# Reading an antibody interface, one substitution at a time

The target is a phage ABA sandwich domain-containing protein from Burkholderiales: MSAPTDRELLELAAKAVGIVGEYRTAHQAYGDQFVDGIDTGARFWWNPLADVGDRYRLAQTLGMNIDFADCFVWKRTPTGVIQEFWGADYAGDDDAHAIVRLAAEIGLTQ

The starting binder is an antibody Fv: VH: QVQLVQSGAEVKKPGASVKVSCKASGYTFTHFAMHWVRQAPGQGLEWIGKIYATFGEAHFNQKFEDRATLTVDRSTSTVYMELSSLRSEDTAVYYCAKSDLGILAYWGQGTTVTVSS VL: DIQMTQSPSSLSASVGDRVTITCRTSGNARNRLAWYQQKPGKAPKLLIYNADSLEDAVPSRFSGSGSGTDYTLTISSLQPEDFATYYCQHYGSSRPTFGGGTKVEIK

The two are predicted to dock like this:
């Protein structure tokens, strides 16, 4: 079993926050699109891996705990922790992937 | 009560592989990473890697990256650690341990792997 | 990765002694440090987490202290069951790292 693709992560993260749309790649080009993402009908596709605004709203909506110093994210529920994730587990020591990975975990359990 | 139960001791020859199981109970299996740590005779604790159960995504100490494989069977709440191309220095007790925010509060009983000609 | 330097590597002590074991980290561990006790043939047992928080059912003679790069495990009055090897562990990154261990032996 292998790590989820960016597409899988985005689809599950969208599910976690109730965003509806199809995943599109940039070379399927719609005007000025420059990154892959969920096509919600908006001018720019939704992609919290690439867009800081999408990422902040995702984390805020899901009530994430974020330690920016260590690139470490987690969410606590009444019954425990929903999985911690670390930026260092992803290429580039990437807090974007840690945040979206946690959102995907939440989306999978919905 | 969290319980981690590992498979029994193994004796292997150099060049072989070993696969150790760790069956988990008492918690939501997919909510916590499982770590593998080994301890050679008279030596300290050495981290091998971890696996997130939902997708089976694994992360390794670079030392083991080309020889170690971690897999998960969610239906039985079991994690497997396989180490290939065994050498005598791989003789150790292998532990699984449950993570909670990085703290390893629950450990399996350990599995002794002996590599000798 | 934060490297852990644990000292001493071994010590001899008598029942009733105050024992201190130190763990120095290569960078600021931000109190994300745990202490474990290990007896021969057994898995490590968690004693202290968050540098100074005592795990449930661990005797109060065990205490942890420190911050930044310097952490200490103290046993205020050593008991016969405390002869074991002790490890520190950093967990403030995706990869846990362990100190080299301190073997506490009866004098």
């Amino acid at each position: 079993m292998s790590a989820p693709t960016d597409r899988e992560l985005l689809e599950l993260a969208a599910k976690a926050v109730g965003i509806v749309g199809e995943y599109r790649t940039a070379h399927q080009a719609y005007g000025d699109q420059f990154v892959d993402g969920i096509d919600t009908g908006a001018r720019f596709w939704w992609n919290p891996l690439a867009d800081v605004g999408d990422r902040y709203r995702l984390a805020q909506t899901l009530g994430m705990n974020i330690d920016f110093a260590d690139c470490f994210v987690w969410k606590r529920t009444p019954t425990g922790v929903i999985q911690e994730f670390w930026g260092a587990d992803y290429a580039g020591d990437d807090d974007a992937h840690a945040i979206v990975r946690l959102a995907a975990e939440i989306g999978l359990t919905q | 009560q969290v319980q981690l139960v590992q498979s029994g001791a193994e004796v292997k020859k150099p060049g072989a592989s070993v696969k150790v199981s760790c069956k988990a109970s008492g918690y939501t299996f997919t909510h916590f990473a499982m770590h593998w740590v080994r301890q050679a005779p008279g030596q300290g604790l050495e981290w091998i890697g971890k696996i997130y159960a939902t997708f089976g995504e694994a992360h390794f100490n670079q030392k083991f990256e080309d020889r170690a494989t971690l897999t998960v069977d969610r239906s039985t709440s079991t994690v497997y650690m396989e180490l290939s191309s065994l050498r005598s220095e791989d003789t150790a007790v292998y532990y699984c341990a449950k993570s909670d925010l990085g703290i390893l509060a629950y450990w399996g009983q350990g599995t002794t792997v002996t590599v000798s000609s | 990765d934060i490297q852990m330097t644990q000292s001493p590597s071994s010590l001899s002590a008598s029942v009733g002694d105050r024992v201190t074991i130190t763990c120095r980290t290569s960078g600021n561990a931000r109190n994300r440090l745990a202490w474990y006790q290990q007896k021969p043939g057994k898995a490590p047992k968690l004693l202290i987490y968050n540098a100074d928080s005592l795990e449930d059912a661990v005797p109060s003679r065990f205490s942890g202290s420190g911050s930044g790069t310097d952490y200490t495990l103290t046993i205020s009055s050593l008991q016969p069951e405390d002869f074991a090897t002790y490890y520190c562990q950093h967990y403030g990154s995706s990869r846990p790292t362990f100190g080299g261990g301190t073997k506490v032996e009866i004098k």

The target site spans strands (D67, F72, W74, V81 to W86), helices (including D89, R101 and E105) and loops (including P4, D70 and Y90). Binder residues are marked heavy or light and numbered sequentially along each chain; unmarked residues are the target's.

All structures and binding changes here are computed, not measured. Each candidate is compared with the working design, the best so far.

## 1. Heavy S99R/L101Y

In CDR-H3, heavy S99 hydrogen-bonds to E84 and heavy L101 packs against W74. Does this candidate bind more or less avidly?

Prediction: Much less avidly. No reliable bound structure emerges. Larger side chains may crowd the strands, but neither can be blamed alone.

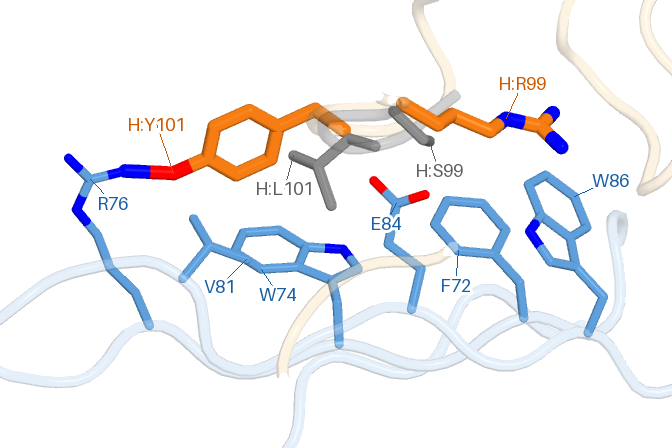
Heavy S99R/L101Y near W74 and E84, with old side chains gray, new ones orange and target residues blue. These views use one predicted model apiece and draw its polar contacts as dashes; the text follows the consensus of the predictions, so the two can differ.

## 2. Heavy H31F/light R32L

Heavy H31 (CDR-H1) shares a backbone hydrogen bond with Q83. Light R32 (CDR-L1) salt-bridges D67 and D70 and rests on F72. Is this an improvement?

Prediction: No, a step backward. The phenylalanine meets T109, the leucine only grazes D70, and heavy E57 loses its hydrogen bond to Y90. Lost charge pairing is a plausible cause, though untested alone.

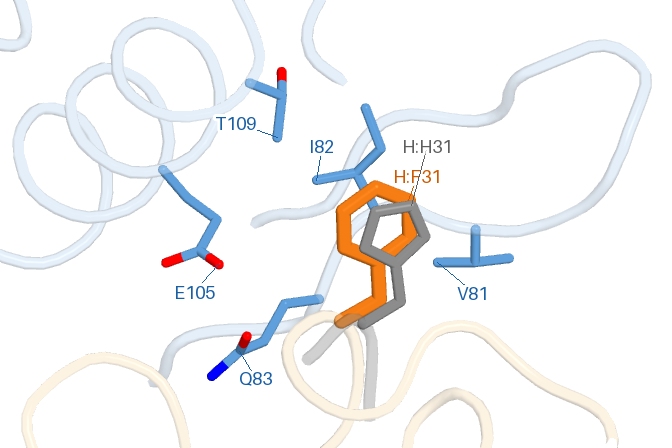
Heavy H31F near Q83, E105 and T109.

## 3. Light R32P

Now only light R32, partner of D67, D70 and F72, changes. What is proline likely to do to binding?

Prediction: Diminish it sharply. The complex cannot be modelled with confidence. Proline offers the aspartates no positive charge and may also distort the loop.

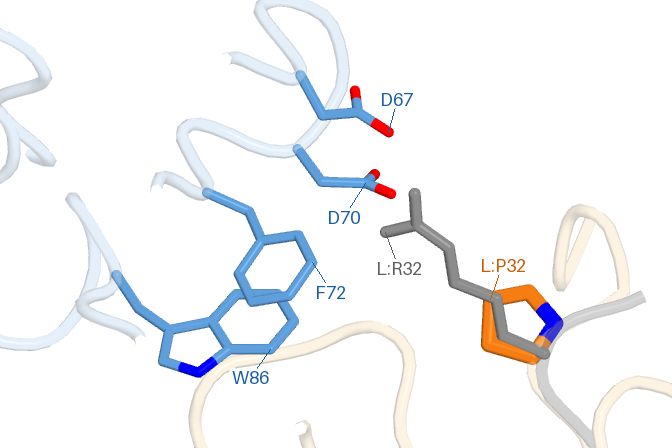
Light R32P, laid onto the earlier design's pose, near D67, D70 and F72.

## 4. Light S93D

Light S93, in CDR-L3, just brushes W86. Would you expect aspartate to help engagement?

Prediction: No, engagement seems unaffected. Aspartate brushes W86 too, suggesting a peripheral position, although CDR-H2 packing shifts. The starting design stays.

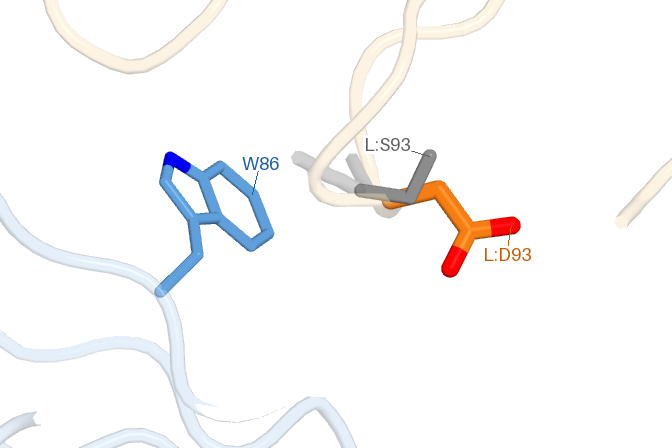
Light S93D beside W86.

## 5. Heavy A33I

Heavy A33, in CDR-H1, makes a backbone hydrogen bond to Q83. Does isoleucine make binding tighter or looser?

Prediction: Much tighter, and this becomes the working design. Isoleucine packs against E84, while heavy Y52 gains a hydrogen bond to the W86 backbone and heavy F55 reaches L9. The branched side chain probably fills spare room and settles neighbouring CDR-H2.

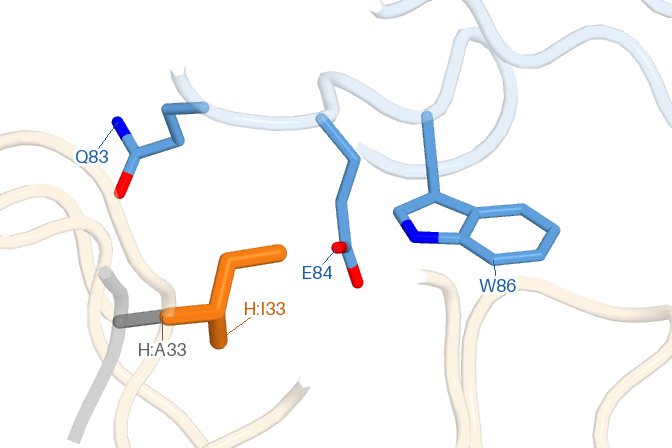
Heavy A33I near Q83, E84 and W86.

## 6. Light R30S

Light R30, in CDR-L1, now salt-bridges D67 and D70. Does serine improve on the working design?

Prediction: No, it is a setback. Short and neutral, serine keeps no lasting contact, suggesting that the acidic patch rewards this arginine as well.

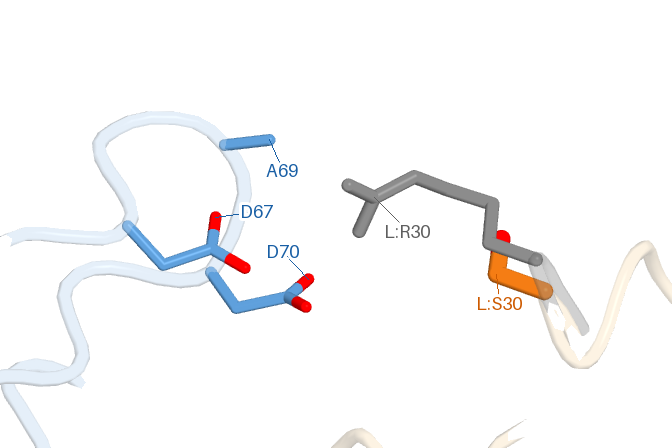
Light R30S near D67 and D70.

## 7. Heavy F55E

Heavy F55, in CDR-H2, nestles against P4, L9, L12 and A104. What is glutamate likely to do?

Prediction: Weaken binding greatly. No dependable docked arrangement appears. Burying a carboxylate among these nonpolar residues would probably be costly.

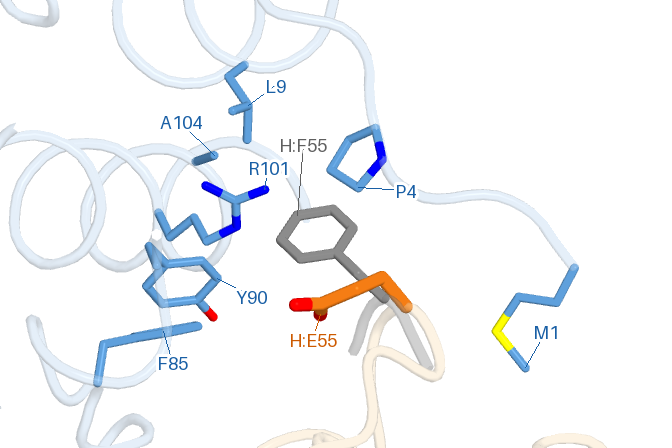
Heavy F55E, laid onto the earlier design's pose, near P4, L9 and A104.

## 8. Heavy G102D

Heavy G102, in CDR-H3, hydrogen-bonds to E84 through its backbone. Should aspartate help?

Prediction: No, it should hinder engagement severely. It packs against W86 but brings negative charge close to E84, and repulsion likely outweighs the packing.

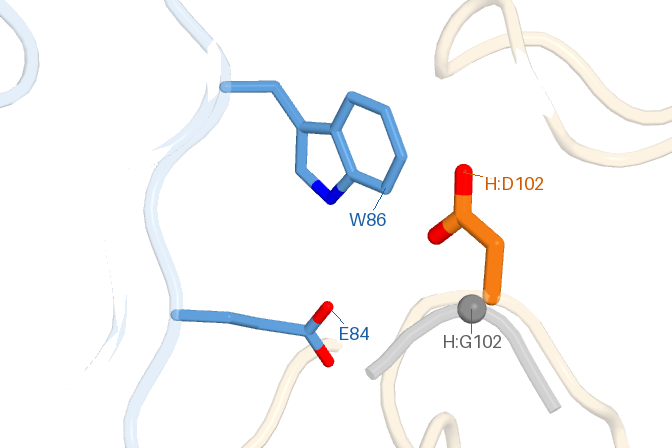
Heavy G102D near E84 and W86.

## 9. Heavy Y52F

Heavy Y52, in CDR-H2, packs against F85, D89 and Y90 and hydrogen-bonds to D89 and the W86 backbone. Is binding stronger or weaker without its hydroxyl?

Prediction: Far weaker. The ring keeps only F85, and a new salt bridge between heavy D100 and R76 does not compensate. The hydroxyl apparently anchors the loop.

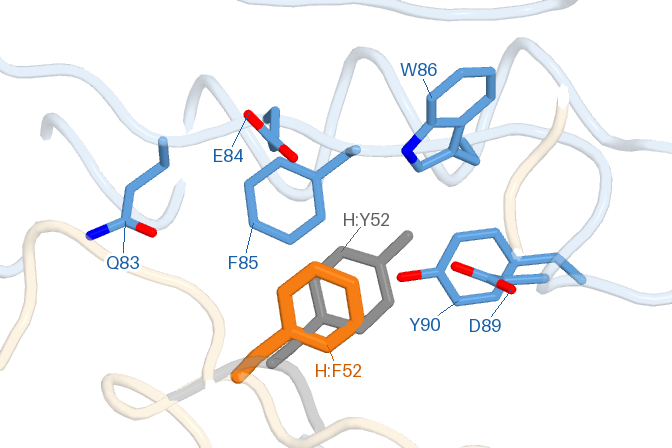
Heavy Y52F near F85, W86 and D89.

## 10. Light R32Y

Light R32 still pairs with D67 and D70. Is tyrosine an improvement?

Prediction: No, a large step backward. It scarcely reaches either aspartate. Leucine, proline and tyrosine all lack positive charge, which seems to be what this position needs.

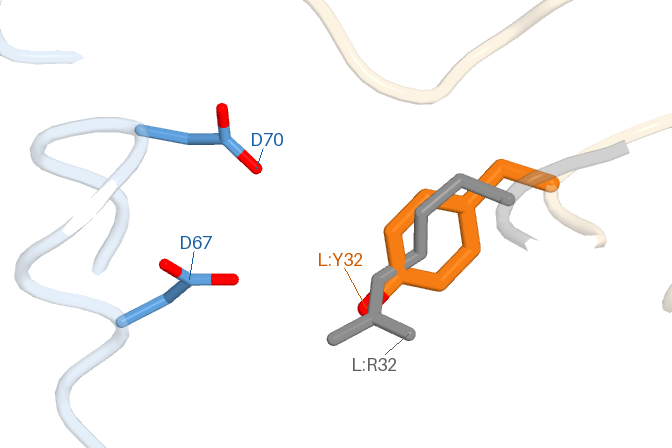
Light R32Y near D67 and D70.

## 11. Light A29I

Light A29, in CDR-L1, has no consistent target contact. What might isoleucine do to binding?

Prediction: Likely nothing. It also stays clear of the target. Heavy T30 gains a hydrogen bond to E105 and heavy L101 meets F72, without evident benefit, so alanine stays.

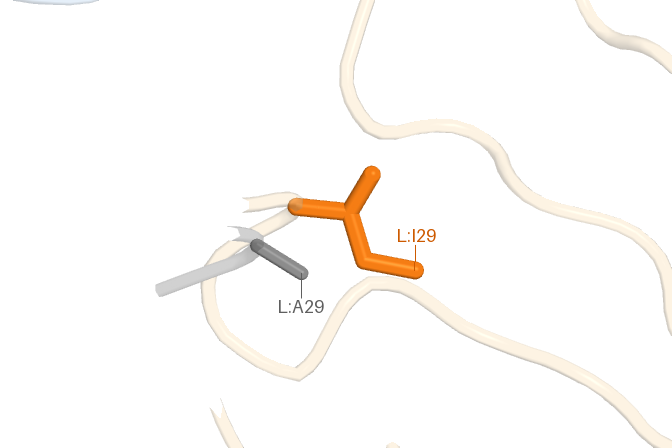
Light A29I, with no target residue close enough to draw.

## 12. Heavy F55S

We return to heavy F55, seated against P4, L9, L12 and A104. Would you expect serine to help?

Prediction: No, it should hurt badly. Serine merely skims M1, E105 and L108. Since charged and neutral polar replacements both fare poorly, the lost hydrophobic ring is the likely common cause.

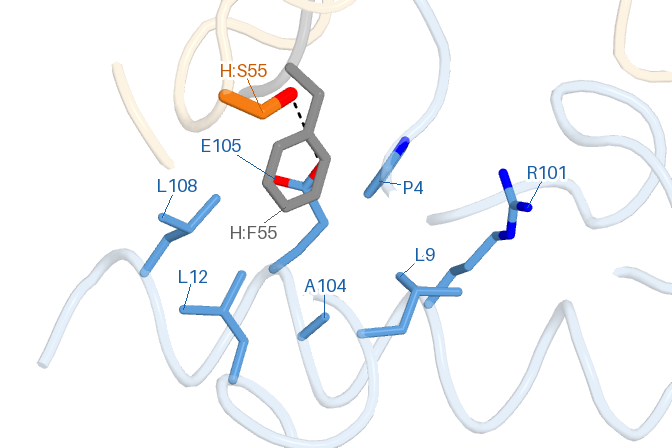
Heavy F55S near P4, L9, L12 and A104.

## 13. Heavy L101V/light G92F

Heavy L101 packs against W74, its backbone bonding to E84. Light G92, in CDR-L3, lightly touches D70 and W86. Is this candidate more or less avid?

Prediction: Much less avid. Valine keeps the backbone bond but trades W74 for F72 and I82, while phenylalanine presses on D70. Either the lost tryptophan contact or a ring crowding the acidic patch could be responsible.

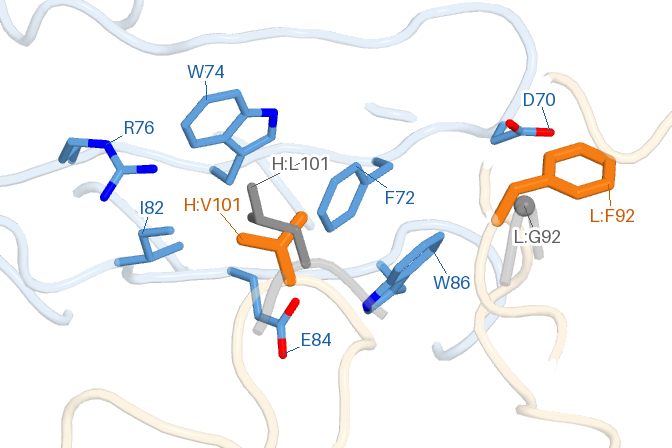
Heavy L101V/light G92F near D70, F72, W74 and I82.

## 14. Heavy G102R

Heavy G102 offers only its backbone hydrogen bond to E84. Is arginine an improvement?

Prediction: Yes, and it joins heavy A33I in the working design. Arginine keeps that bond, lies against F72 and W86, and salt-bridges D67 and D70. Its long chain and positive tip seem to suit aromatic and acidic surroundings that disfavor aspartate.

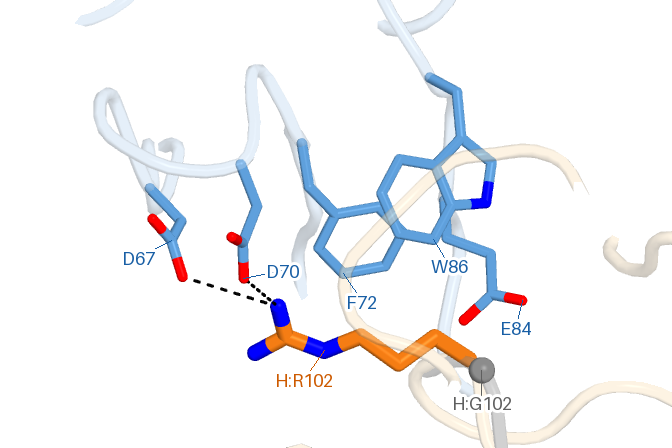
Heavy G102R among D67, D70, F72, E84 and W86.

## 15. Light S93N

Light S93 still grazes W86. What is asparagine likely to do?

Prediction: Leave binding about the same. Like aspartate, it makes only glancing contact, presumably too little to matter. Serine stays.

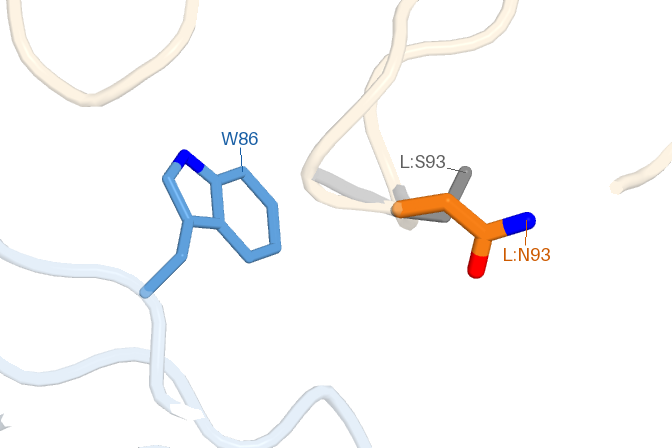
Light S93N beside W86.

## 16. Heavy R102S

Heavy R102 engages D67, D70, F72 and W86, with its backbone bonded to E84. Should serine aid engagement?

Prediction: No, it should hinder it. Of those contacts only the backbone bond survives, and heavy H31 loses a hydrogen bond to E105. This supports crediting arginine's side chain for its advantage over glycine.

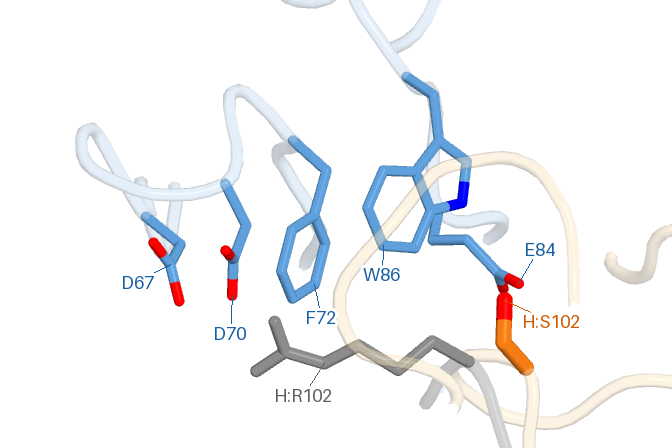
Heavy R102S near D67, D70 and E84.

## 17. Heavy F32P/T54V

Heavy F32, in CDR-H1, now has no stable target contact. Heavy T54, in CDR-H2, packs against and hydrogen-bonds to E105. Does this candidate bind more or less avidly?

Prediction: More avidly, and both substitutions are kept. Proline just touches I82; valine gives up the hydrogen bond but packs against F85 and E105. A stiffer loop or better nonpolar packing could explain the gain, but the two cannot be separated.

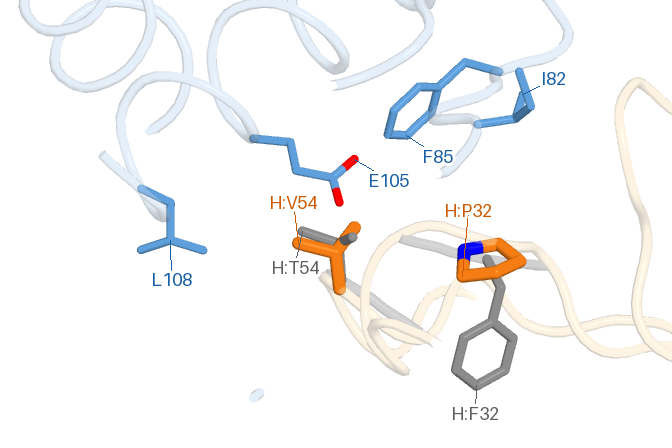
Heavy F32P/T54V near I82, F85 and E105.

## What this target wants

The best design carries heavy F32P/A33I/T54V/G102R. Its interface is confidently modelled, and it is predicted to bind far better than the start.

Its sequence is: VH: QVQLVQSGAEVKKPGASVKVSCKASGYTFTHPIMHWVRQAPGQGLEWIGKIYAVFGEAHFNQKFEDRATLTVDRSTSTVYMELSSLRSEDTAVYYCAKSDLRILAYWGQGTTVTVSS VL: DIQMTQSPSSLSASVGDRVTITCRTSGNARNRLAWYQQKPGKAPKLLIYNADSLEDAVPSRFSGSGSGTDYTLTISSLQPEDFATYYCQHYGSSRPTFGGGTKVEIK

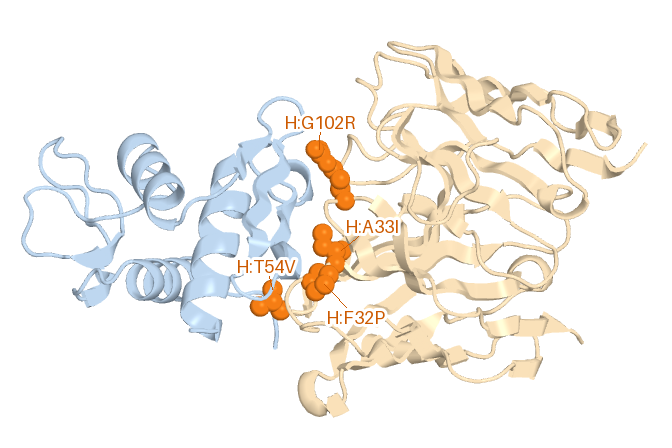
The final complex, target pale blue and binder pale orange, with side chains that differ from the start as orange spheres.

The predictions favor arginines at light 30, light 32 and heavy 102, facing the target's D67 and D70. They favor a branched nonpolar residue at heavy 33 against E84, tyrosine with its hydroxyl at heavy 52 for W86 and D89, and a hydrophobic ring at heavy 55 near P4 and A104. Heavy P32 and V54 are supported only as a pair.

Heavy S99 and L101 look safest unchanged, though they were varied only in combinations. Heavy K50 and E57 salt-bridge D89 and R101 in the model but were never varied. Light 29 and 93 seem indifferent to the substitutions tried.

The predictions argue against removing positive charge from the acidic patch, placing a carboxylate at heavy 102 beside E84, stripping the hydroxyl from heavy 52, or making heavy 55 polar.